The target is the sulfur carrier subunit of molybdopterin synthase from Oceanospirillaceae, a small protein that delivers sulfur during molybdenum cofactor biosynthesis. Its binding site spans a largely hydrophobic face of the β-sheet and the adjoining loops, including the C-terminal tail.

Target sequence: MIRVYFFAKIKEQLSLDFFDLDIKTPCTVFDIRKSLISEFNTYEKLFSIDYAICAVNQELSDEKKCVESNDEVAFFPPVTGG

Starting design, a helical minibinder of 94 residues: SARIIIGIMESIVDALAEQPRQAMGVLLVMAGELEDEPEEMRELVRELGELALEAVERAREEAEDEEELEEIARNLAREARRIIRRMRRVARRQ

Predicted structure:
Amino acid sequence: MIRVYFFAKIKEQLSLDFFDLDIKTPCTVFDIRKSLISEFNTYEKLFSIDYAICAVNQELSDEKKCVESNDEVAFFPPVTGG
Amino acid sequence: SARIIIGIMESIVDALAEQPRQAMGVLLVMAGELEDEPEEMRELVRELGELALEAVERAREEAEDEEELEEIARNLAREARRIIRRMRRVARRQ
Repeated sequence: MIRVYFFAKIKEQLSLDFFDLDIKTPCTVFDIRKSLISEFNTYEKLFSIDYAICAVNQELSDEKKCVESNDEVAFFPPVTGG
Repeated sequence: SARIIIGIMESIVDALAEQPRQAMGVLLVMAGELEDEPEEMRELVRELGELALEAVERAREEAEDEEELEEIARNLAREARRIIRRMRRVARRQ
């Protein structure tokens, strides 16, 4: 199980600070993103690779980053429109 | 939590050289996530937010001047890293 934190517009739209994702570890950021889209299917755009940026243990991470159950995962948007 | 946000902001500062417009905008957004912190942290958040906002506005005005954009990003990275270091110290006392 991985705790996934949400910030900014993602947090606001979901009305959640975090979600405990039931997923087998080790996994990748790609796997986590796909699982979140499944969990929050009405908010799929919020988790798309073109929108949501991921950090693992406070470092910006790509889709291939390996994630373990004790890791901290965060999703947050790029700049909101000006 | 404040500790997670501060760490992410430091990583975003490191990205300013590669993706200056995106990184400075994300820095501004993430600094806004700390607005409900105690007074000592809020002062640092205000300082960082004003710095990032000014950088975003200047970068928008210099849309095609790559040299100016790099200078804006470099100045922001230097100043933001200094503020984030102070934020880490405040956060460790809690």

On the binder's first helix, I4 lies against the target's Y5, F7 and E72, I5 against F7, I8 against A55, Q58 and F76, and I12 against L60, whose backbone forms a hydrogen bond with binder S11. On the second helix, V26 meets the target's F76 and P78, M30 spans F7 and F76, and E33 reaches F7, A8 and K11.

All structures and binding effects described here come from computation, not from experiment. Each variant is made from, and compared with, the best design so far, called the reference, which is initially the starting design.

The first variant combines I4Q in helix 1 with E33W in helix 2, and predicted affinity decreases. In the reference, E33 rests on target F7 and A8, hydrogen-bonds to the A8 backbone and forms a salt bridge with K11. Tryptophan cannot supply that charge, while glutamine makes position 4 polar. No reliable complex emerges, and either replacement could be responsible.

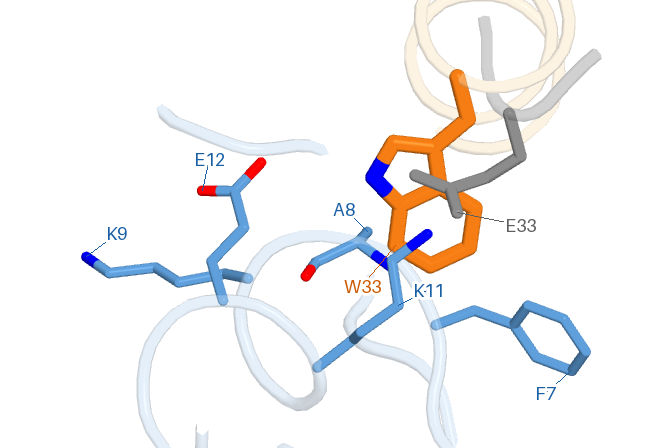
E33W overlaid on the reference pose near target F7, A8 and K11, with the old side chain in gray, the new one in orange and target residues in blue. Each close-up shows one of several predicted models, with close polar atoms joined by dashes; the discussion ignores those that don't recur across predictions.

When R3S in helix 1 accompanies E33W, predicted binding is weaker. The binder's placement is uncertain, but R3 only grazes target Q58 in the reference, so the loss of the glutamate's interactions seems the likelier cause.

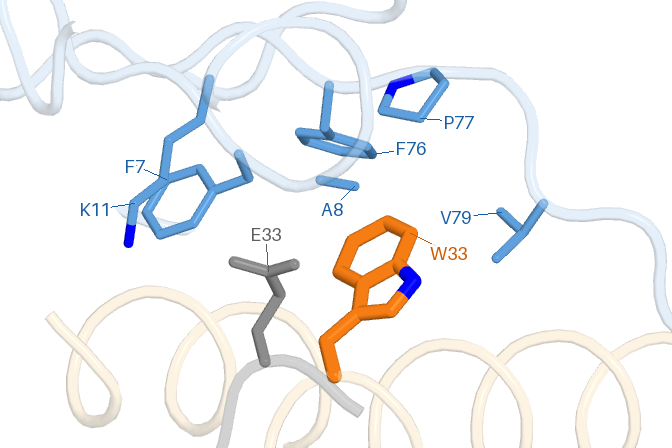
E33W among target F7, A8, K11 and F76.

I4S alone is predicted to weaken binding greatly. Isoleucine covers the target's Y5 and F7 rings and touches E72, whereas the serine variant has no dependable bound arrangement. A small hydroxyl side chain probably leaves this aromatic patch of the sheet poorly covered.

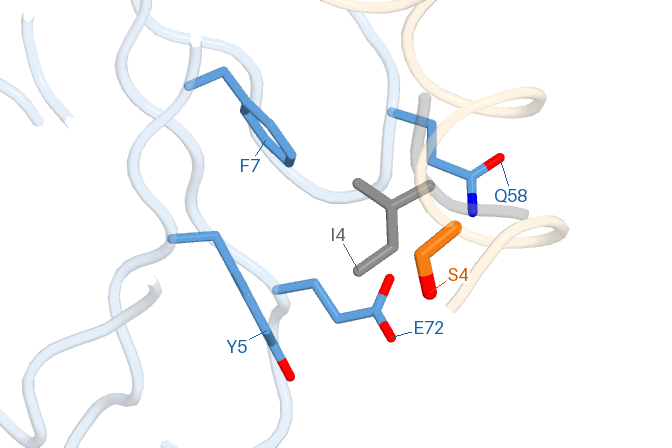
I4S superimposed on the reference pose, beside target Y5, F7 and E72.

Together, G25M and E33F in helix 2 are predicted to diminish binding. Methionine adds bulk where glycine just brushes target V79, and phenylalanine removes the charge that pairs with target K11. Without a trustworthy model of the complex, neither can be singled out.

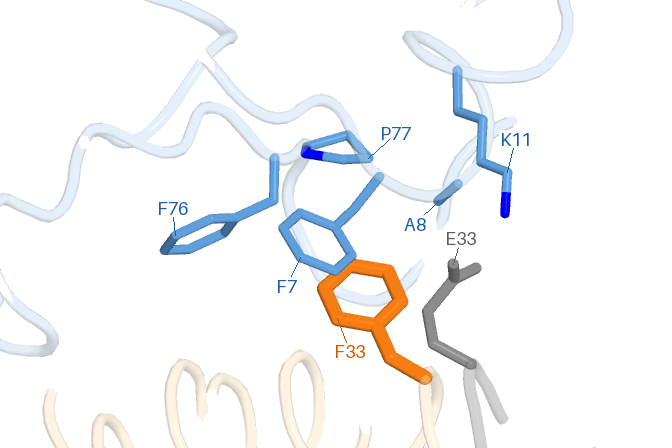
E33F with target F7, A8 and K11.

With Q22W and V29Q, both in helix 2, predicted affinity is about unchanged. The original residues touch the target only lightly. W22 now lies against target I53 and L60, while Q29 meets A8 and P77 and hydrogen-bonds to the P77 backbone. These added contacts bring no net advantage, and the starting design remains the reference.

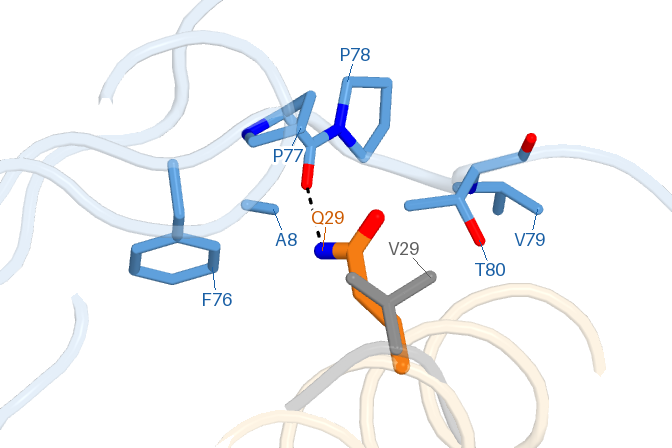
V29Q beside target A8, P77, P78 and V79.

G25F, in helix 2, makes predicted binding much weaker. Glycine sits at the edge of target V79, and with phenylalanine there the binder cannot be placed reliably. One possible reading is that the absence of a side chain lets the target's tail approach the helix.

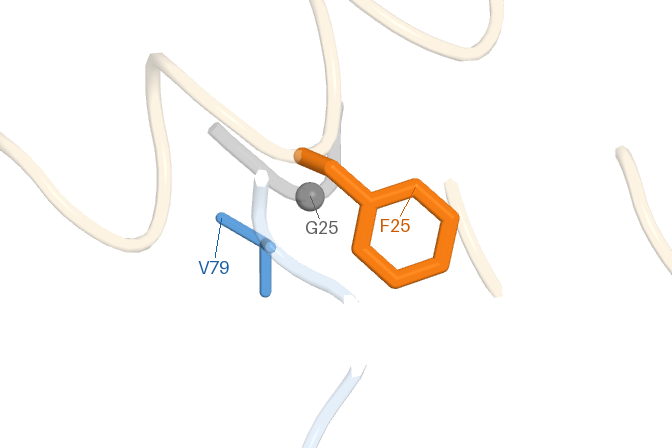
G25F next to target V79.

Pairing G25M with R88V in helix 4 sharply decreases predicted affinity. Both original residues are peripheral, G25 near target V79 and R88 near target Q58, and the variant's contacts are uncertain. Crowding at position 25 would agree with the phenylalanine result, although losing the arginine may also matter.

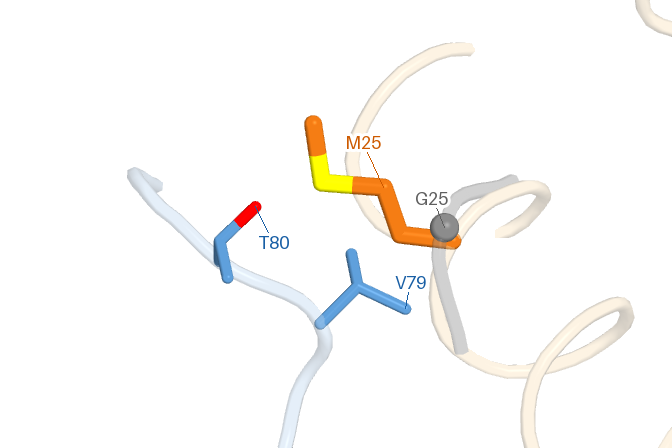
G25M near target V79 and T80.

V26A, in helix 2, is predicted to strengthen binding greatly. Valine rests on target F76 and P78, whereas with alanine the binder's main chain hydrogen-bonds to that of P78. New packing also appears elsewhere: S11 on target E59, I12 on target F76 and Q22 on target I53. Exchanging a β-branched residue for one that favors helices may let the whole binder seat more closely. This variant becomes the reference.

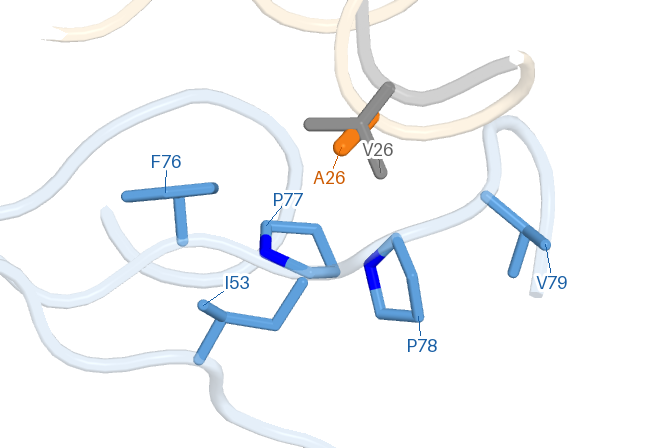
V26A facing target I53, F76 and P78.

For V29D, a turn further along helix 2, predicted affinity decreases steeply. In the new reference, V29 nestles against target P77, V79 and T80. The aspartate variant yields no convincing complex, plausibly because a carboxylate would have to shed water beside a stretch of tail with no positive side chain to compensate.

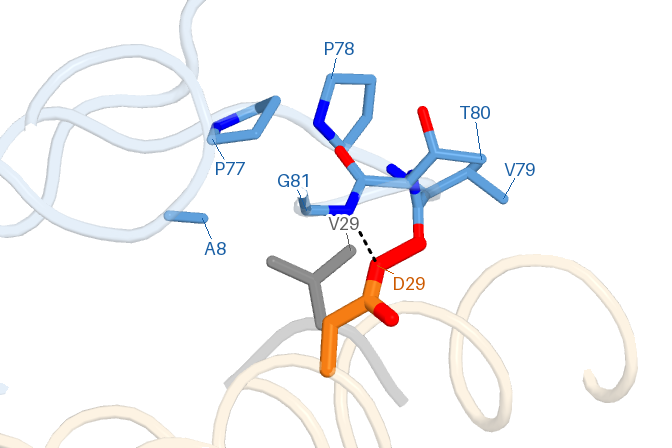
V29D alongside target P77, V79 and T80.

V29Q, now on its own, also gives much weaker predicted binding. Valine's packing on the tail gives way to an ill-defined binding mode, and since glutamine is neutral, charge cannot be the only difficulty here. Its earlier tolerance may reflect help from Q22W, or the fact that V29 had little contact to lose before V26A.

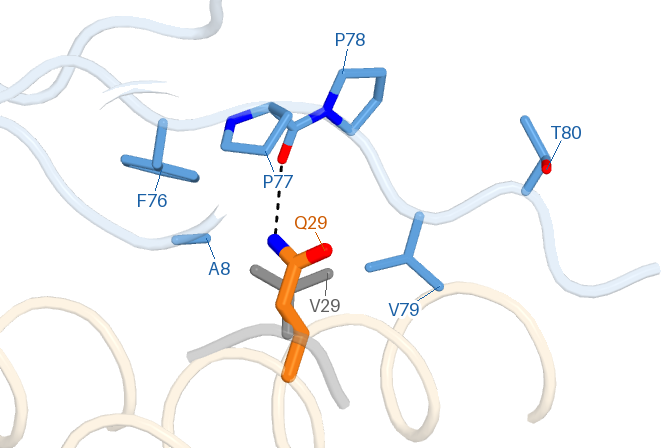
V29Q with target A8, P77, V79 and T80.

The helix 2 replacement E33L is predicted to diminish binding severely. Leucine offers hydrocarbon for target F7 and A8, but cannot reproduce glutamate's hydrogen bond to the A8 backbone or its salt bridge with K11. Although the new contacts are unresolved, this single replacement suggests that the polar interactions matter.

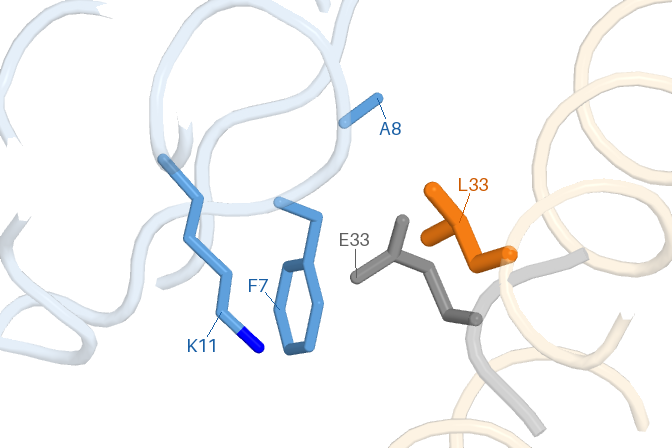
E33L opposite target F7, A8 and K11.

With I4M in helix 1 and V45G in helix 3, predicted affinity increases. In the reference, I4 touches target Y5 and F7; methionine keeps both and also reaches E72, as its longer, flexible chain would allow. Position 45 has no persistent target contact before or after. The contacts point toward M4, but the two effects are not separated, and both replacements pass into the new reference.

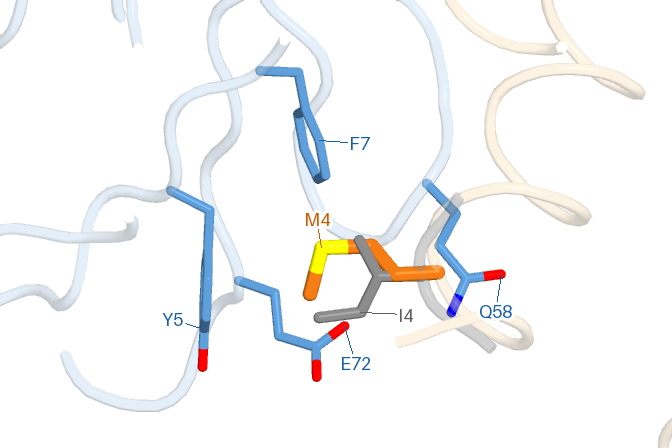
I4M against target Y5, F7 and E72.

After M30V in helix 2, predicted binding is far weaker. Methionine bridges the target's F7 and F76, while valine retains only F76. The shorter, branched side chain apparently cannot span these rings on neighboring strands.

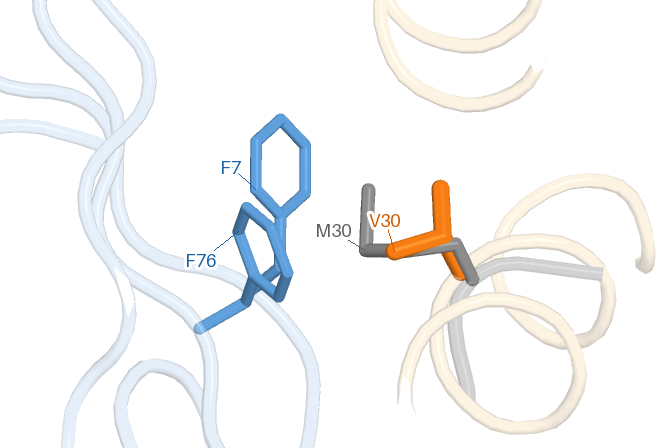
M30V with target F7 and F76.

Q22R, near the beginning of helix 2, is predicted to boost binding. Glutamine leans on target I53. Arginine preserves that contact, adds P78 and hydrogen-bonds to the backbone of the target loop at I49 and D50, while binder L28 gains contact with target T80. Arginine probably suits this spot because its long stem can lie on nonpolar residues while its tip reaches backbone carbonyls. The replacement joins the reference.

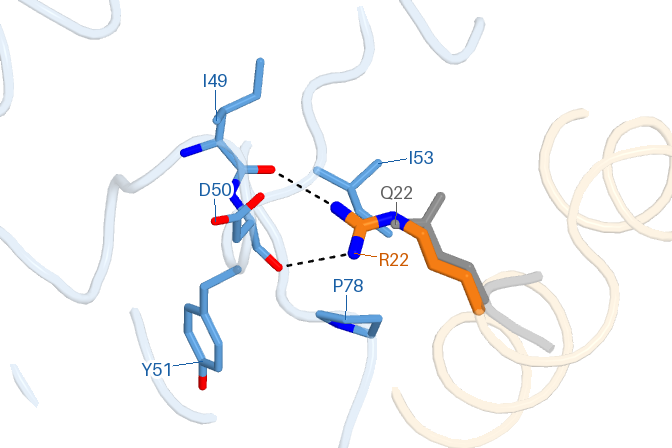
Q22R beside target I49, D50, I53 and P78.

A26M, in helix 2, leaves predicted affinity essentially the same. Methionine keeps alanine's packing and main-chain hydrogen bond with target P78 and extends to I53 and F76. Binder R22, however, loses its hold on target I49, D50 and P78, so the gains and losses may cancel. Because a large residue is tolerated, valine's drawback here seems to be shape more than volume. The reference keeps A26.

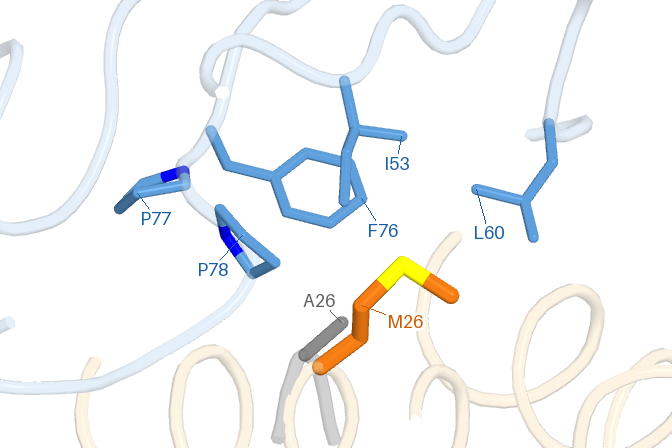
A26M among target I53, F76 and P78.

M30Y, on the same helix, greatly decreases predicted affinity. Methionine fits against target F7 and F76, but no clear bound position is found with tyrosine. A rigid ring may be too bulky for a space that valine is too short to fill.

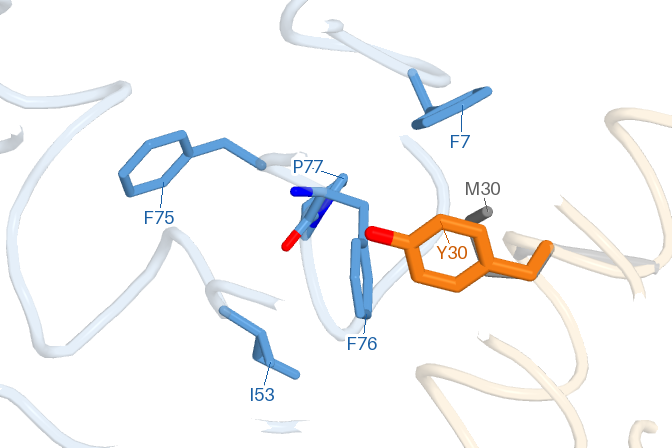
M30Y laid onto the reference pose, near target F7, F76 and P77.

Combining I12M in helix 1 with V29W in helix 2 is predicted to weaken binding drastically. Two hydrophobic contacts change at once, that of I12 with target L60 and F76 and that of V29 with the target's tail. Tryptophan may crowd the tail, but the modelled complex is too uncertain to assign the loss to either replacement.

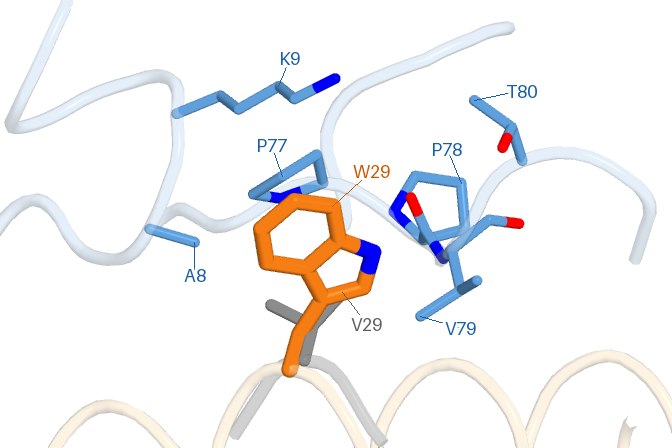
V29W next to target P77, V79 and T80.

When V29Q is made in the reference carrying M4, R22 and G45, predicted binding is much weaker. Glutamine retains target P77 and V79, exchanges T80 for A8 and hydrogen-bonds to the P77 backbone. Meanwhile binder R22 loses its bonds to target I49 and D50 and its contact with P78. The new hydrogen bond appears to be poor compensation for valine's fit and the disturbance further along the helix.

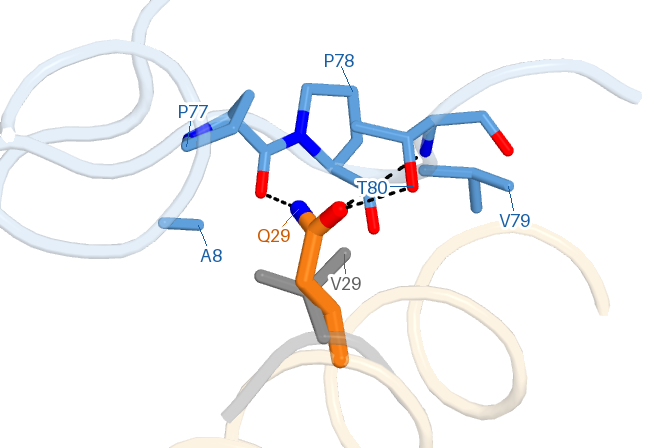
V29Q near target A8, P77, V79 and T80.

I8K, in helix 1, is predicted to diminish binding greatly. Isoleucine sits centrally on target A55, Q58 and F76, and the lysine variant cannot be positioned with confidence. Burying a charge on this mostly nonpolar patch is the likely penalty.

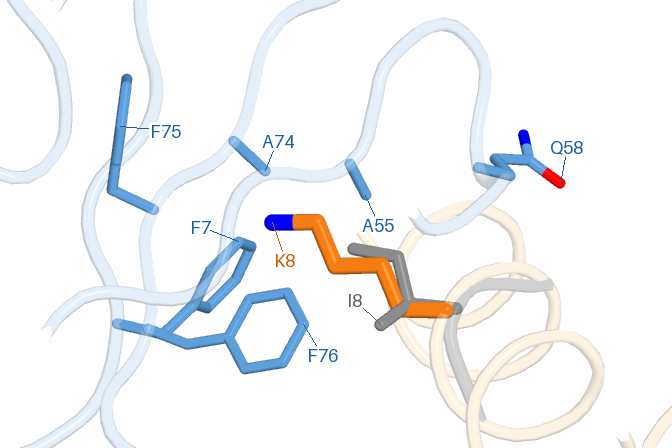
I8K overlaid on the reference pose, facing target A55, Q58 and F76.

The best design overall carries I4M, Q22R, V26A and V45G. Its predicted binding is much stronger than that of the starting design, and its interface, which also includes a salt bridge from binder R3 to target E72, is modelled with confidence.

Final sequence: SARMIIGIMESIVDALAEQPRRAMGALLVMAGELEDEPEEMRELGRELGELALEAVERAREEAEDEEELEEIARNLAREARRIIRRMRRVARRQ

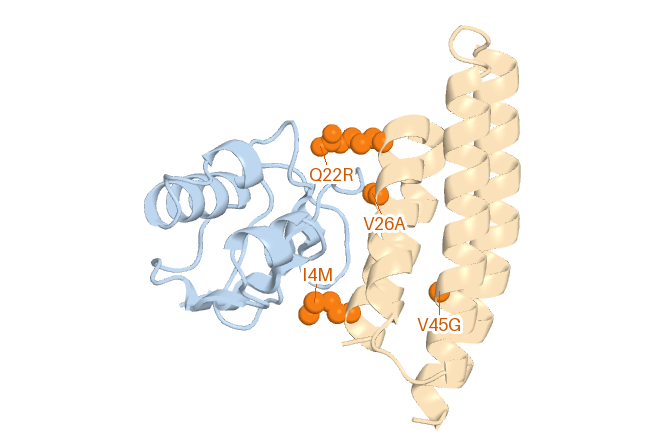
The whole final complex, with the target in pale blue, the binder in pale orange and the side chains that differ from the start as orange spheres.

Against this target, the predictions favor a pair of helices that lay aliphatic side chains over the sheet around its F7 and F76. On the binder, that means methionine or isoleucine at position 4, isoleucine at 8 and a long, flexible methionine at 30, supported by I5 and I12. Along the target's tail they favor glycine at binder position 25, alanine or methionine over valine at 26, and a compact, nonpolar valine at 29. Polar groups serve best at the rim, where R22 reaches the target backbone at I49 and D50, S11 that of L60, and E33 both the A8 backbone and the charge of K11.

The predictions disfavor a small polar residue at binder position 4, a positive charge at 8, bulk at 25, polar or acidic side chains at 29, a short branch or a ring at 30, and hydrophobic substitutes for E33. Added contacts do not by themselves increase predicted affinity, particularly when they come at the expense of interactions elsewhere along the helix.